# Reading a nanobody interface with adenosylcobinamide kinase

The starting design is a nanobody modelled against adenosylcobinamide kinase from Anoxybacillus, touching it with all three CDR loops and part of the framework.

Target, possibly a single domain of the enzyme: MHFVSGGAFQGKRKWVNAHYSFAHTPYSWYCAYENMFPFPHDETASVVVLEGIEHWIREYFFPYTDDEKEAIRSYMCAWKRWEQAGERTVVWIGCDIGQGIVPIDAHERAWRDMVGWTYQQLASICNRVDYVWCGINERIK

Starting binder: QLQLVESGGGLVQAGGSMRLSCAASRNVDLPNVGWHRQAPGKQRELVAKIIVEFILYADSVKGRFTISRDNTKNTVYLQMNSLKVEDTAVYYCAAADTSIIIEYWGQGTQVTVSS

Folding the sequences together gives this model.
Amino acid sequence: MHFVSGGAFQGKRKWVNAHYSFAHTPYSWYCAYENMFPFPHDETASVVVLEGIEHWIREYFFPYTDDEKEAIRSYMCAWKRWEQAGERTVVWIGCDIGQGIVPIDAHERAWRDMVGWTYQQLASICNRVDYVWCGINERIK
Amino acid sequence: QLQLVESGGGLVQAGGSMRLSCAASRNVDLPNVGWHRQAPGKQRELVAKIIVEFILYADSVKGRFTISRDNTKNTVYLQMNSLKVEDTAVYYCAAADTSIIIEYWGQGTQVTVSS
């Protein structure tokens, strides 16, 4: 799997579109502001883009306990198995929300911490990691 | 303001079956609902959880218990089969409302599995 991170409005979506050239590949693009998180067993495309995991965590994985961590881990592993079962590719896009001042609000801190943990898991399980800043990628892994 | 009320607990023989129900006091679509249990002298533990449509089970209940929900009745169910003495606990229904950042817990229902 491929994990693409970067700050808000840094051109992550545009970079992924340019990098993968989807014009010749059946693909599905799930954006967290438009869709709930999808399940692998329903997927028929060869490439799946999962954009906004930090937002899905906020909307669906409160109260951010070890139970939610186990569910998030299982979800990532299910997509990894789906990718390995055929000629398939999974791309995760996550906004880097760990930059700047630590929030005062306890819920915002807990969400930020869960996203940080999730990104560490994604960086570990994915075989490629890129950071996008000002429309330019840096390959980290 | 939202109340969760468990029902269906009681005494059952080992190897038996039981179905728990959790009714919400009003119509809400909560993405995170589930069952936890607490045996005497132990910490509360997850039994089963629905996160939207993703279902999580504790390893100790996999293949024996099934969680389901009926959004038209605002009710969550736990079907418990092949019950063991070790399943004896108070079973709690829980839900999370992400829009107002509140967790809801029921009062619990006792399940006692006799040998």

All structures here are predicted, and every effect on binding is a computed judgement of the modelled interface, not a measurement. Numbering is sequential along each chain rather than by an antibody scheme.

CDR2 lies against a largely hydrophobic target surface that includes Phe37, Phe39, Phe61 and Tyr75. CDR3 gathers around target Phe62, CDR1 reaches target Tyr60 and Glu68, and the framework meets target Asp67. Each design is compared with its parent, the best design so far.

## 1. Phe54Ile

Binder Phe54, in CDR2, rests against target Phe37, Phe39 and Tyr75. With isoleucine, predicted affinity rises sharply, and this design becomes the parent. Ile54 keeps those neighbours and adds target Phe61 and Ala71. Binder Glu53 gains a hydrogen bond to target His41, while binder Lys49 loses its salt bridge to target Asp67. The smaller, branched side chain probably fits better among the rings.

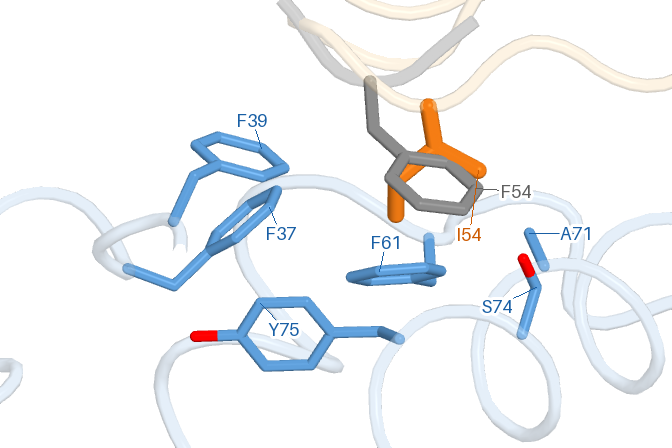
Phe54Ile, with the old side chain gray, the new one orange, and target residues including Phe37, Phe39 and Phe61 blue. Here and below, any dashes link polar atoms that lie close in one sampled model; a bond that most other predictions lack is treated as absent in the text.

## 2. Glu53Ala

Binder Glu53 touches target Phe39 and hydrogen-bonds to His41, although it sits near the target's like-charged Asp42. Predicted affinity falls steeply with alanine, so Glu53 stays. The binder can no longer be placed reliably, suggesting that glutamate's contacts outweigh any repulsion.

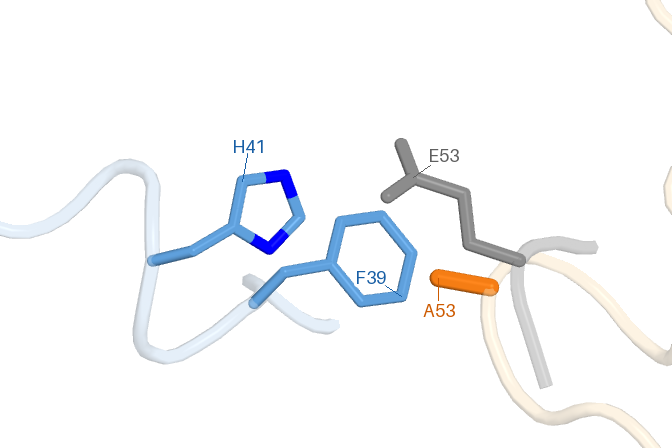
Glu53Ala beside target Phe39 and His41.

## 3. Thr98Pro

In CDR3, Thr98 contacts target Glu59 and Phe62 and hydrogen-bonds to the Glu59 backbone. Predicted affinity rises, and proline is carried forward. It keeps the packing without the hydrogen bond, so its ring may help by holding the loop in a suitable shape.

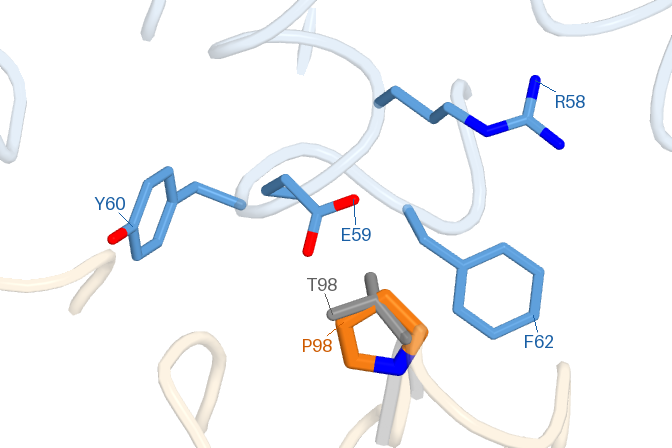
Thr98Pro with target Arg58, Glu59, Tyr60 and Phe62.

## 4. Pro31Asn

Pro31 of CDR1 leans on target Tyr60. The replacement leaves predicted affinity about level, and the parent is retained. Asn31 meets the same tyrosine, which apparently does not require a proline partner.

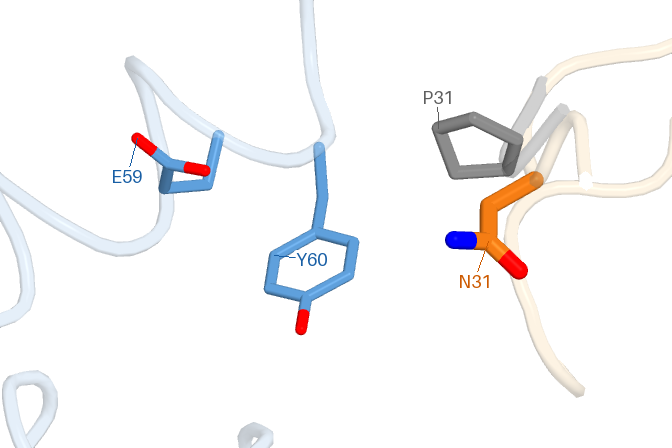
Pro31Asn near target Glu59 and Tyr60.

## 5. Asp97Tyr + Ile101Ser + Ile102Phe

Within CDR3, Ile101 sits against target Phe62 and His107, while Asp97 and Ile102 only graze that phenylalanine. Predicted affinity falls sharply, and none of the replacements is kept. Ser101 retains both neighbours and hydrogen-bonds to target His107, but binder His36 loses its hydrogen bond to target Asp67, and binder Glu103 leaves target Phe62. Reduced hydrophobic bulk at 101 could contribute, though the effects cannot be separated.

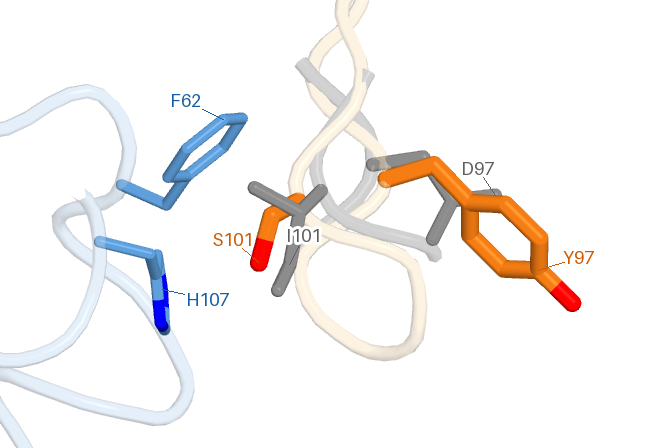
Ile101Ser and Asp97Tyr with target Phe62 and His107.

## 6. Pro31Lys + Ile54Met + Ala96Arg

Binder Pro31 touches target Tyr60, Ile54 occupies the aromatic patch, and CDR3's Ala96 meets target Phe62. The combination brings a large fall in predicted affinity and is dropped. Lys31 shifts to target Met36, Met54 misses target Tyr75, and Arg96 hydrogen-bonds to the backbone of target Arg58. Binder Asn32 and His36 lose their original hydrogen bonds. The longer side chains may together unsettle the interface.

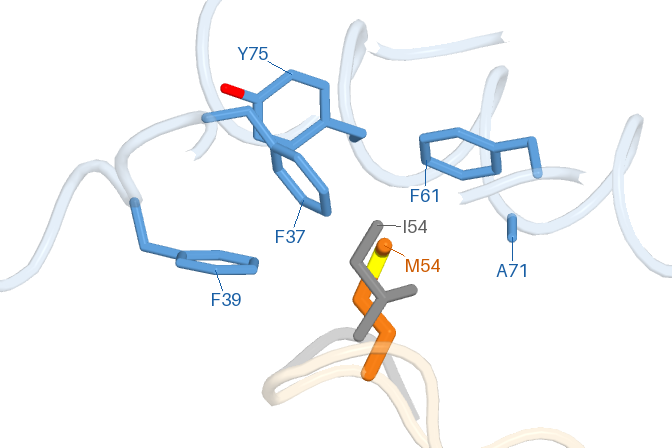
Ile54Met among target Phe37, Phe39, Phe61, Ala71 and Tyr75.

## 7. Ile54Phe + Ile101Tyr + Glu103Tyr

Aromatic rings replace binder Ile54 in the hydrophobic patch, Ile101 beside target Phe62 and His107, and Glu103 beside target Phe62 and Pro63. Predicted affinity falls, leaving the parent in place. Tyr101 adds a hydrogen bond to target Arg58, but Phe54 lacks isoleucine's contacts with target Phe37 and Phe61, and Tyr103 loses target Phe62. Design 1 makes Phe54 a plausible contributor.

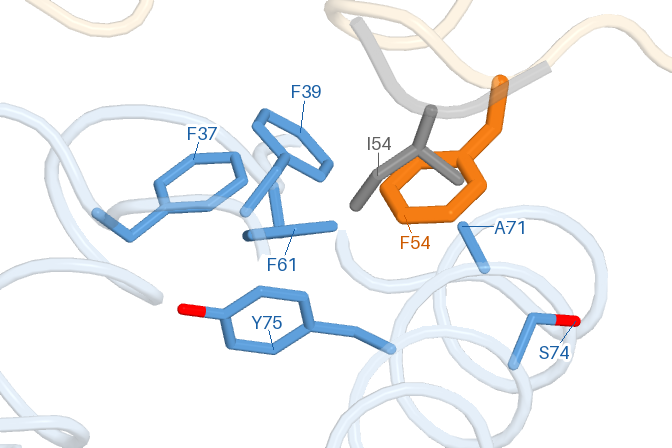
Ile54Phe amid target residues including Phe37, Phe39, Phe61 and Tyr75.

## 8. Val28Leu + Pro31Asn + Ile100Leu

Val28 in CDR1 and Ile100 in CDR3 make no consistent contact with the target, while binder Pro31 touches target Tyr60. Predicted affinity rises, and all three replacements enter the parent. Neither leucine engages the target steadily, and Asn31 stays on the tyrosine, so contacts do not explain the gain. Since Pro31Asn alone is neutral, the leucines or the combination may be responsible.

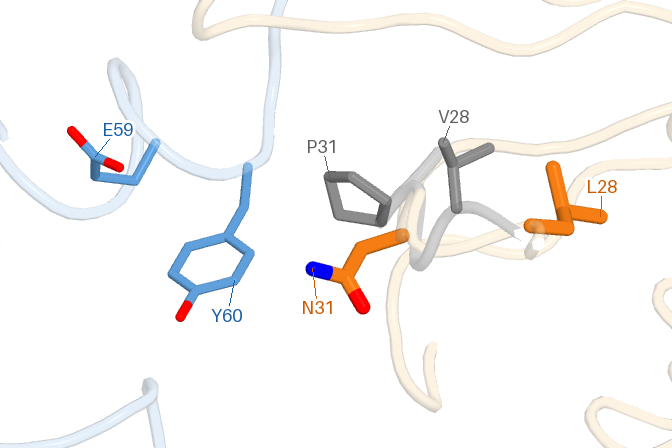
Pro31Asn and Val28Leu with target Glu59 and Tyr60.

## 9. Leu56Asn

CDR2's Leu56 lies against Glu70 and Ala71 on a target helix. With asparagine, predicted affinity falls far below the parent's, so leucine remains. Asn56 hydrogen-bonds to target Ser74 but leaves Ala71, and binder Asn32 loses its bond to target Glu68. A polar amide seems a poor substitute for nonpolar cover on this helix.

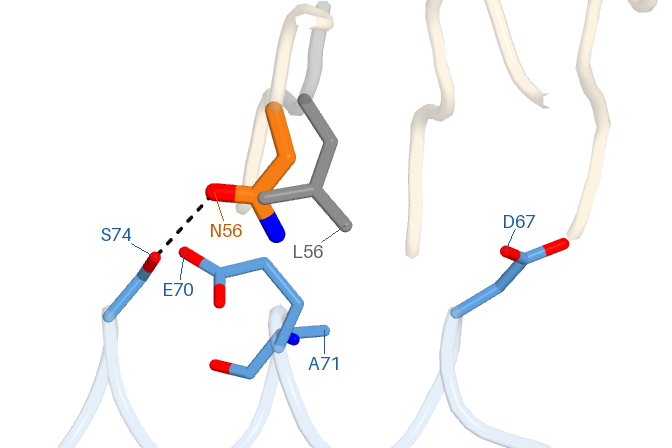
Leu56Asn beside target Asp67, Glu70, Ala71 and Ser74.

## 10. Glu103Tyr

CDR3's Glu103, which rests on target Phe62 and Pro63, is now replaced alone. Predicted affinity falls, and glutamate is retained. Tyr103 keeps only the proline contact, and binder His36 loses its bond to target Asp67. The rigid ring may fit beside target Phe62 less easily than a flexible chain.

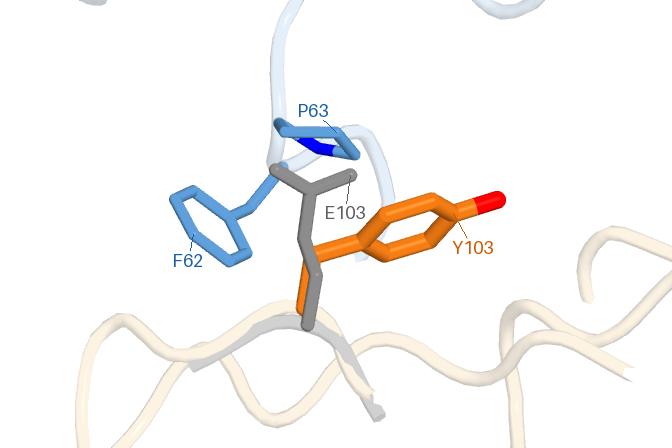
Glu103Tyr next to target Phe62 and Pro63.

## 11. Asn32Val

In CDR1, Asn32 hydrogen-bonds to target Glu68 and the backbone of target Phe62. A steep fall in predicted affinity follows, and the parent stands. Val32 instead touches target Tyr60, which binder Asn31 leaves. Valine's side chain cannot hydrogen-bond, and new polar contacts elsewhere apparently fail to compensate.

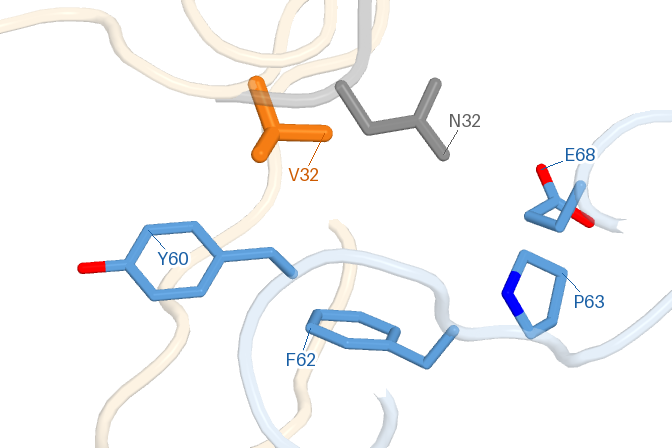
Asn32Val with target Tyr60, Phe62, Pro63 and Glu68.

## 12. Pro98Met

Binder Pro98 sits against target Glu59 and Phe62. Predicted affinity falls with methionine, so proline stays. Met98 keeps both contacts and even reaches target Arg58 and His107, though binder Glu103 slips off target Phe62. As in design 3, backbone restraint seems to matter more here than extra contacts.

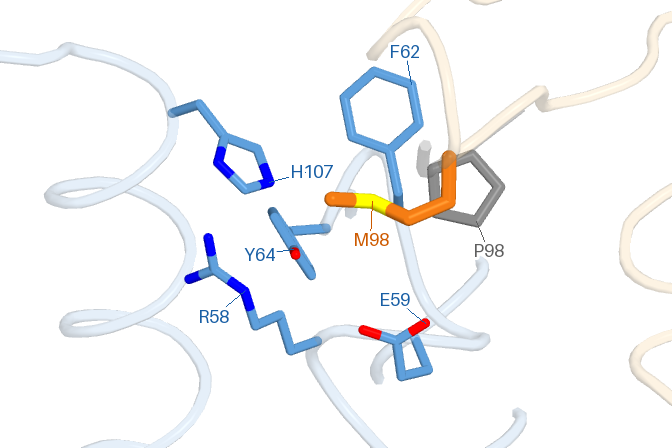
Pro98Met among target Arg58, Glu59, Phe62, Tyr64 and His107.

## 13. Ile102Met

Binder Ile102 only brushes target Phe62. Predicted affinity is essentially unchanged, and the parent carries on. Met102 is just as peripheral, which probably explains why this hydrophobic exchange is tolerated.

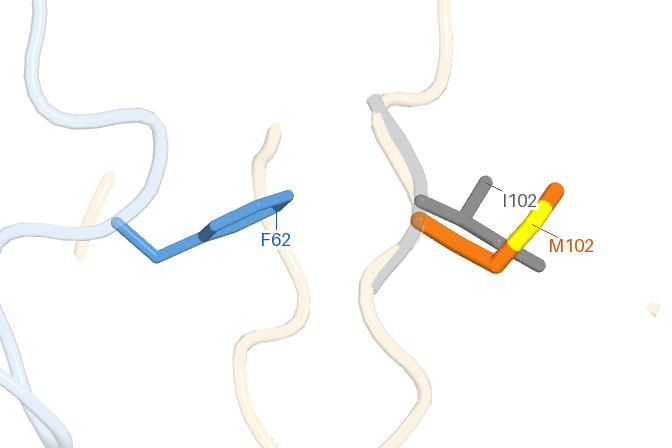
Ile102Met near target Phe62.

## 14. Ile51Gln

In the parent, CDR2's Ile51 nestles against target Tyr60 and Phe61. Glutamine makes predicted affinity fall sharply and is not kept. No dependable binding arrangement emerges, perhaps because burying an amide against these rings costs it hydrogen bonds to water.

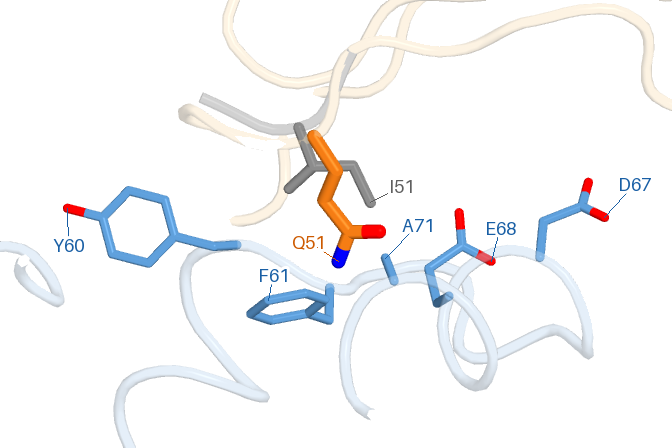
Ile51Gln laid onto the parent's pose, with target Tyr60, Phe61, Asp67, Glu68 and Ala71.

## 15. Asn32Val + Ile54Asp + Ile101Val

Binder Asn32 bonds to target Phe62 and Glu68, Ile54 fills the aromatic patch, and Ile101 meets target Phe62 and His107. Predicted affinity falls heavily, and the parent is unchanged. The binder's position is too uncertain to assign contacts. Asn32Val is damaging alone, and a charge among the aromatic rings is probably costly too; the effect of Val101 is unknown.

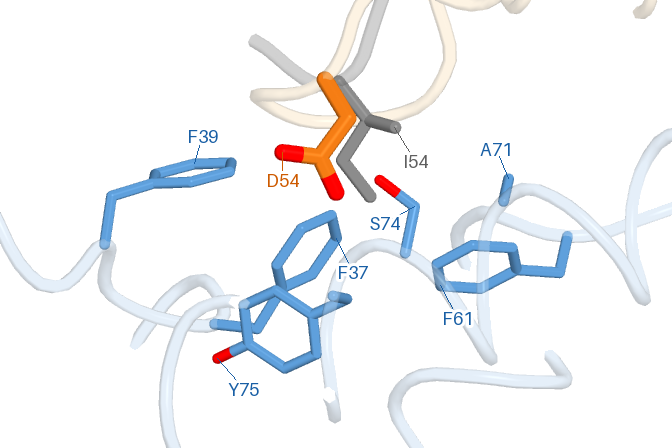
Ile54Asp laid onto the parent's pose, with target residues including Phe37, Phe39, Phe61 and Tyr75.

## 16. Asp97Gly

Binder Asp97 makes only glancing contact with target Phe62. Predicted affinity falls by a wide margin, so aspartate stays. Gly97 skims target Glu59, while neighbouring Pro98 abandons target Glu59 and Phe62 for Tyr60. Asp97 may support the shape of CDR3, an idea consistent with design 5.

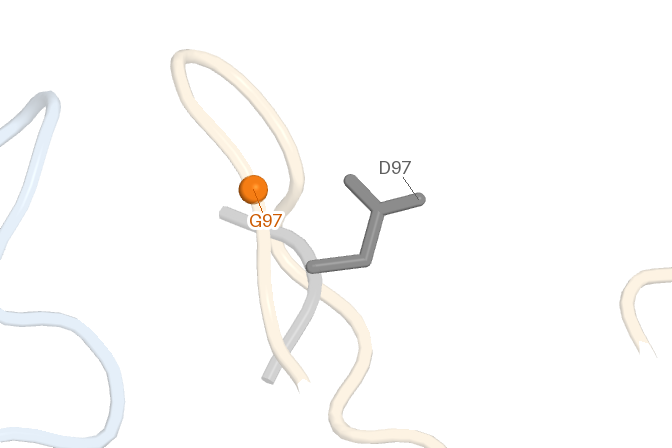
Asp97Gly, with no target residue close enough to be drawn.

## 17. Asn32His

Histidine replaces binder Asn32, the hydrogen-bond partner of target Glu68 and the Phe62 backbone. Predicted affinity falls, and asparagine is kept. His32 preserves both bonds, adds one to the backbone of target Tyr60 and touches target Phe61, so the contacts offer no clear reason for the loss. The preserved bonds may explain why it costs less than valine.

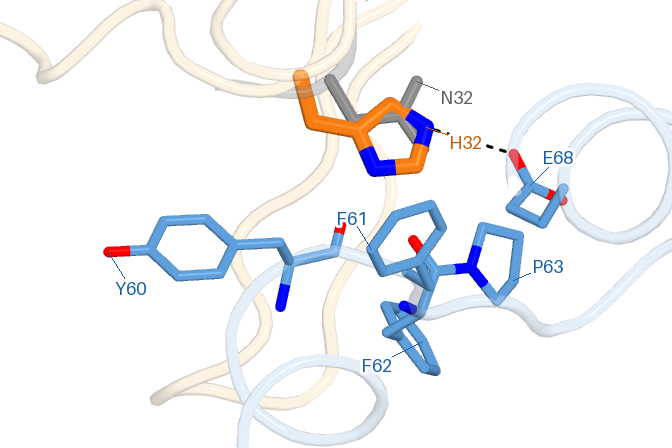
Asn32His with target Tyr60, Phe61, Phe62, Pro63 and Glu68.

## What this target wants from a binder

Design 8 is the best overall, with predicted affinity far above the start and a confidently modelled interface. It carries Val28Leu + Pro31Asn + Phe54Ile + Thr98Pro + Ile100Leu.

Final binder: QLQLVESGGGLVQAGGSMRLSCAASRNLDLNNVGWHRQAPGKQRELVAKIIVEIILYADSVKGRFTISRDNTKNTVYLQMNSLKVEDTAVYYCAAADPSLIIEYWGQGTQVTVSS

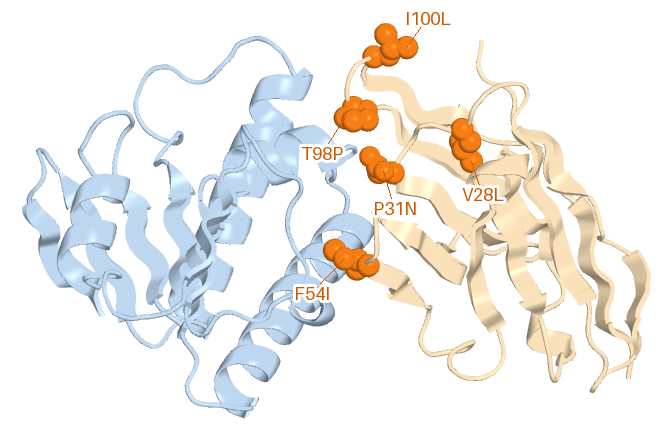
The final complex, with the target pale blue, the binder pale orange and side chains that differ from the start as orange spheres.

In CDR2, the predictions favor aliphatic side chains: Ile54 in the target's aromatic patch, Ile51 against target Tyr60 and Phe61, and Leu56 on the helix at target Ala71. They also favor particular polar partners, with binder Glu53 reaching target His41 and the small amide of binder Asn32 linking target Glu68 to the Phe62 backbone.

Around target Phe62, the preferred CDR3 has a rigid Pro98, keeps Asp97 despite its slight contact, and packs with Ala96, Ile101 and Glu103. There is some latitude at binder position 31 (proline or asparagine) and 102 (isoleucine or methionine).

The predictions disfavor amides at binder positions 51 and 56, phenylalanine at 54, tyrosine at 103, alanine at 53, glycine at 97, and valine or histidine at 32. Added contacts alone are a poor guide, since several replacements gain them while predicted affinity falls.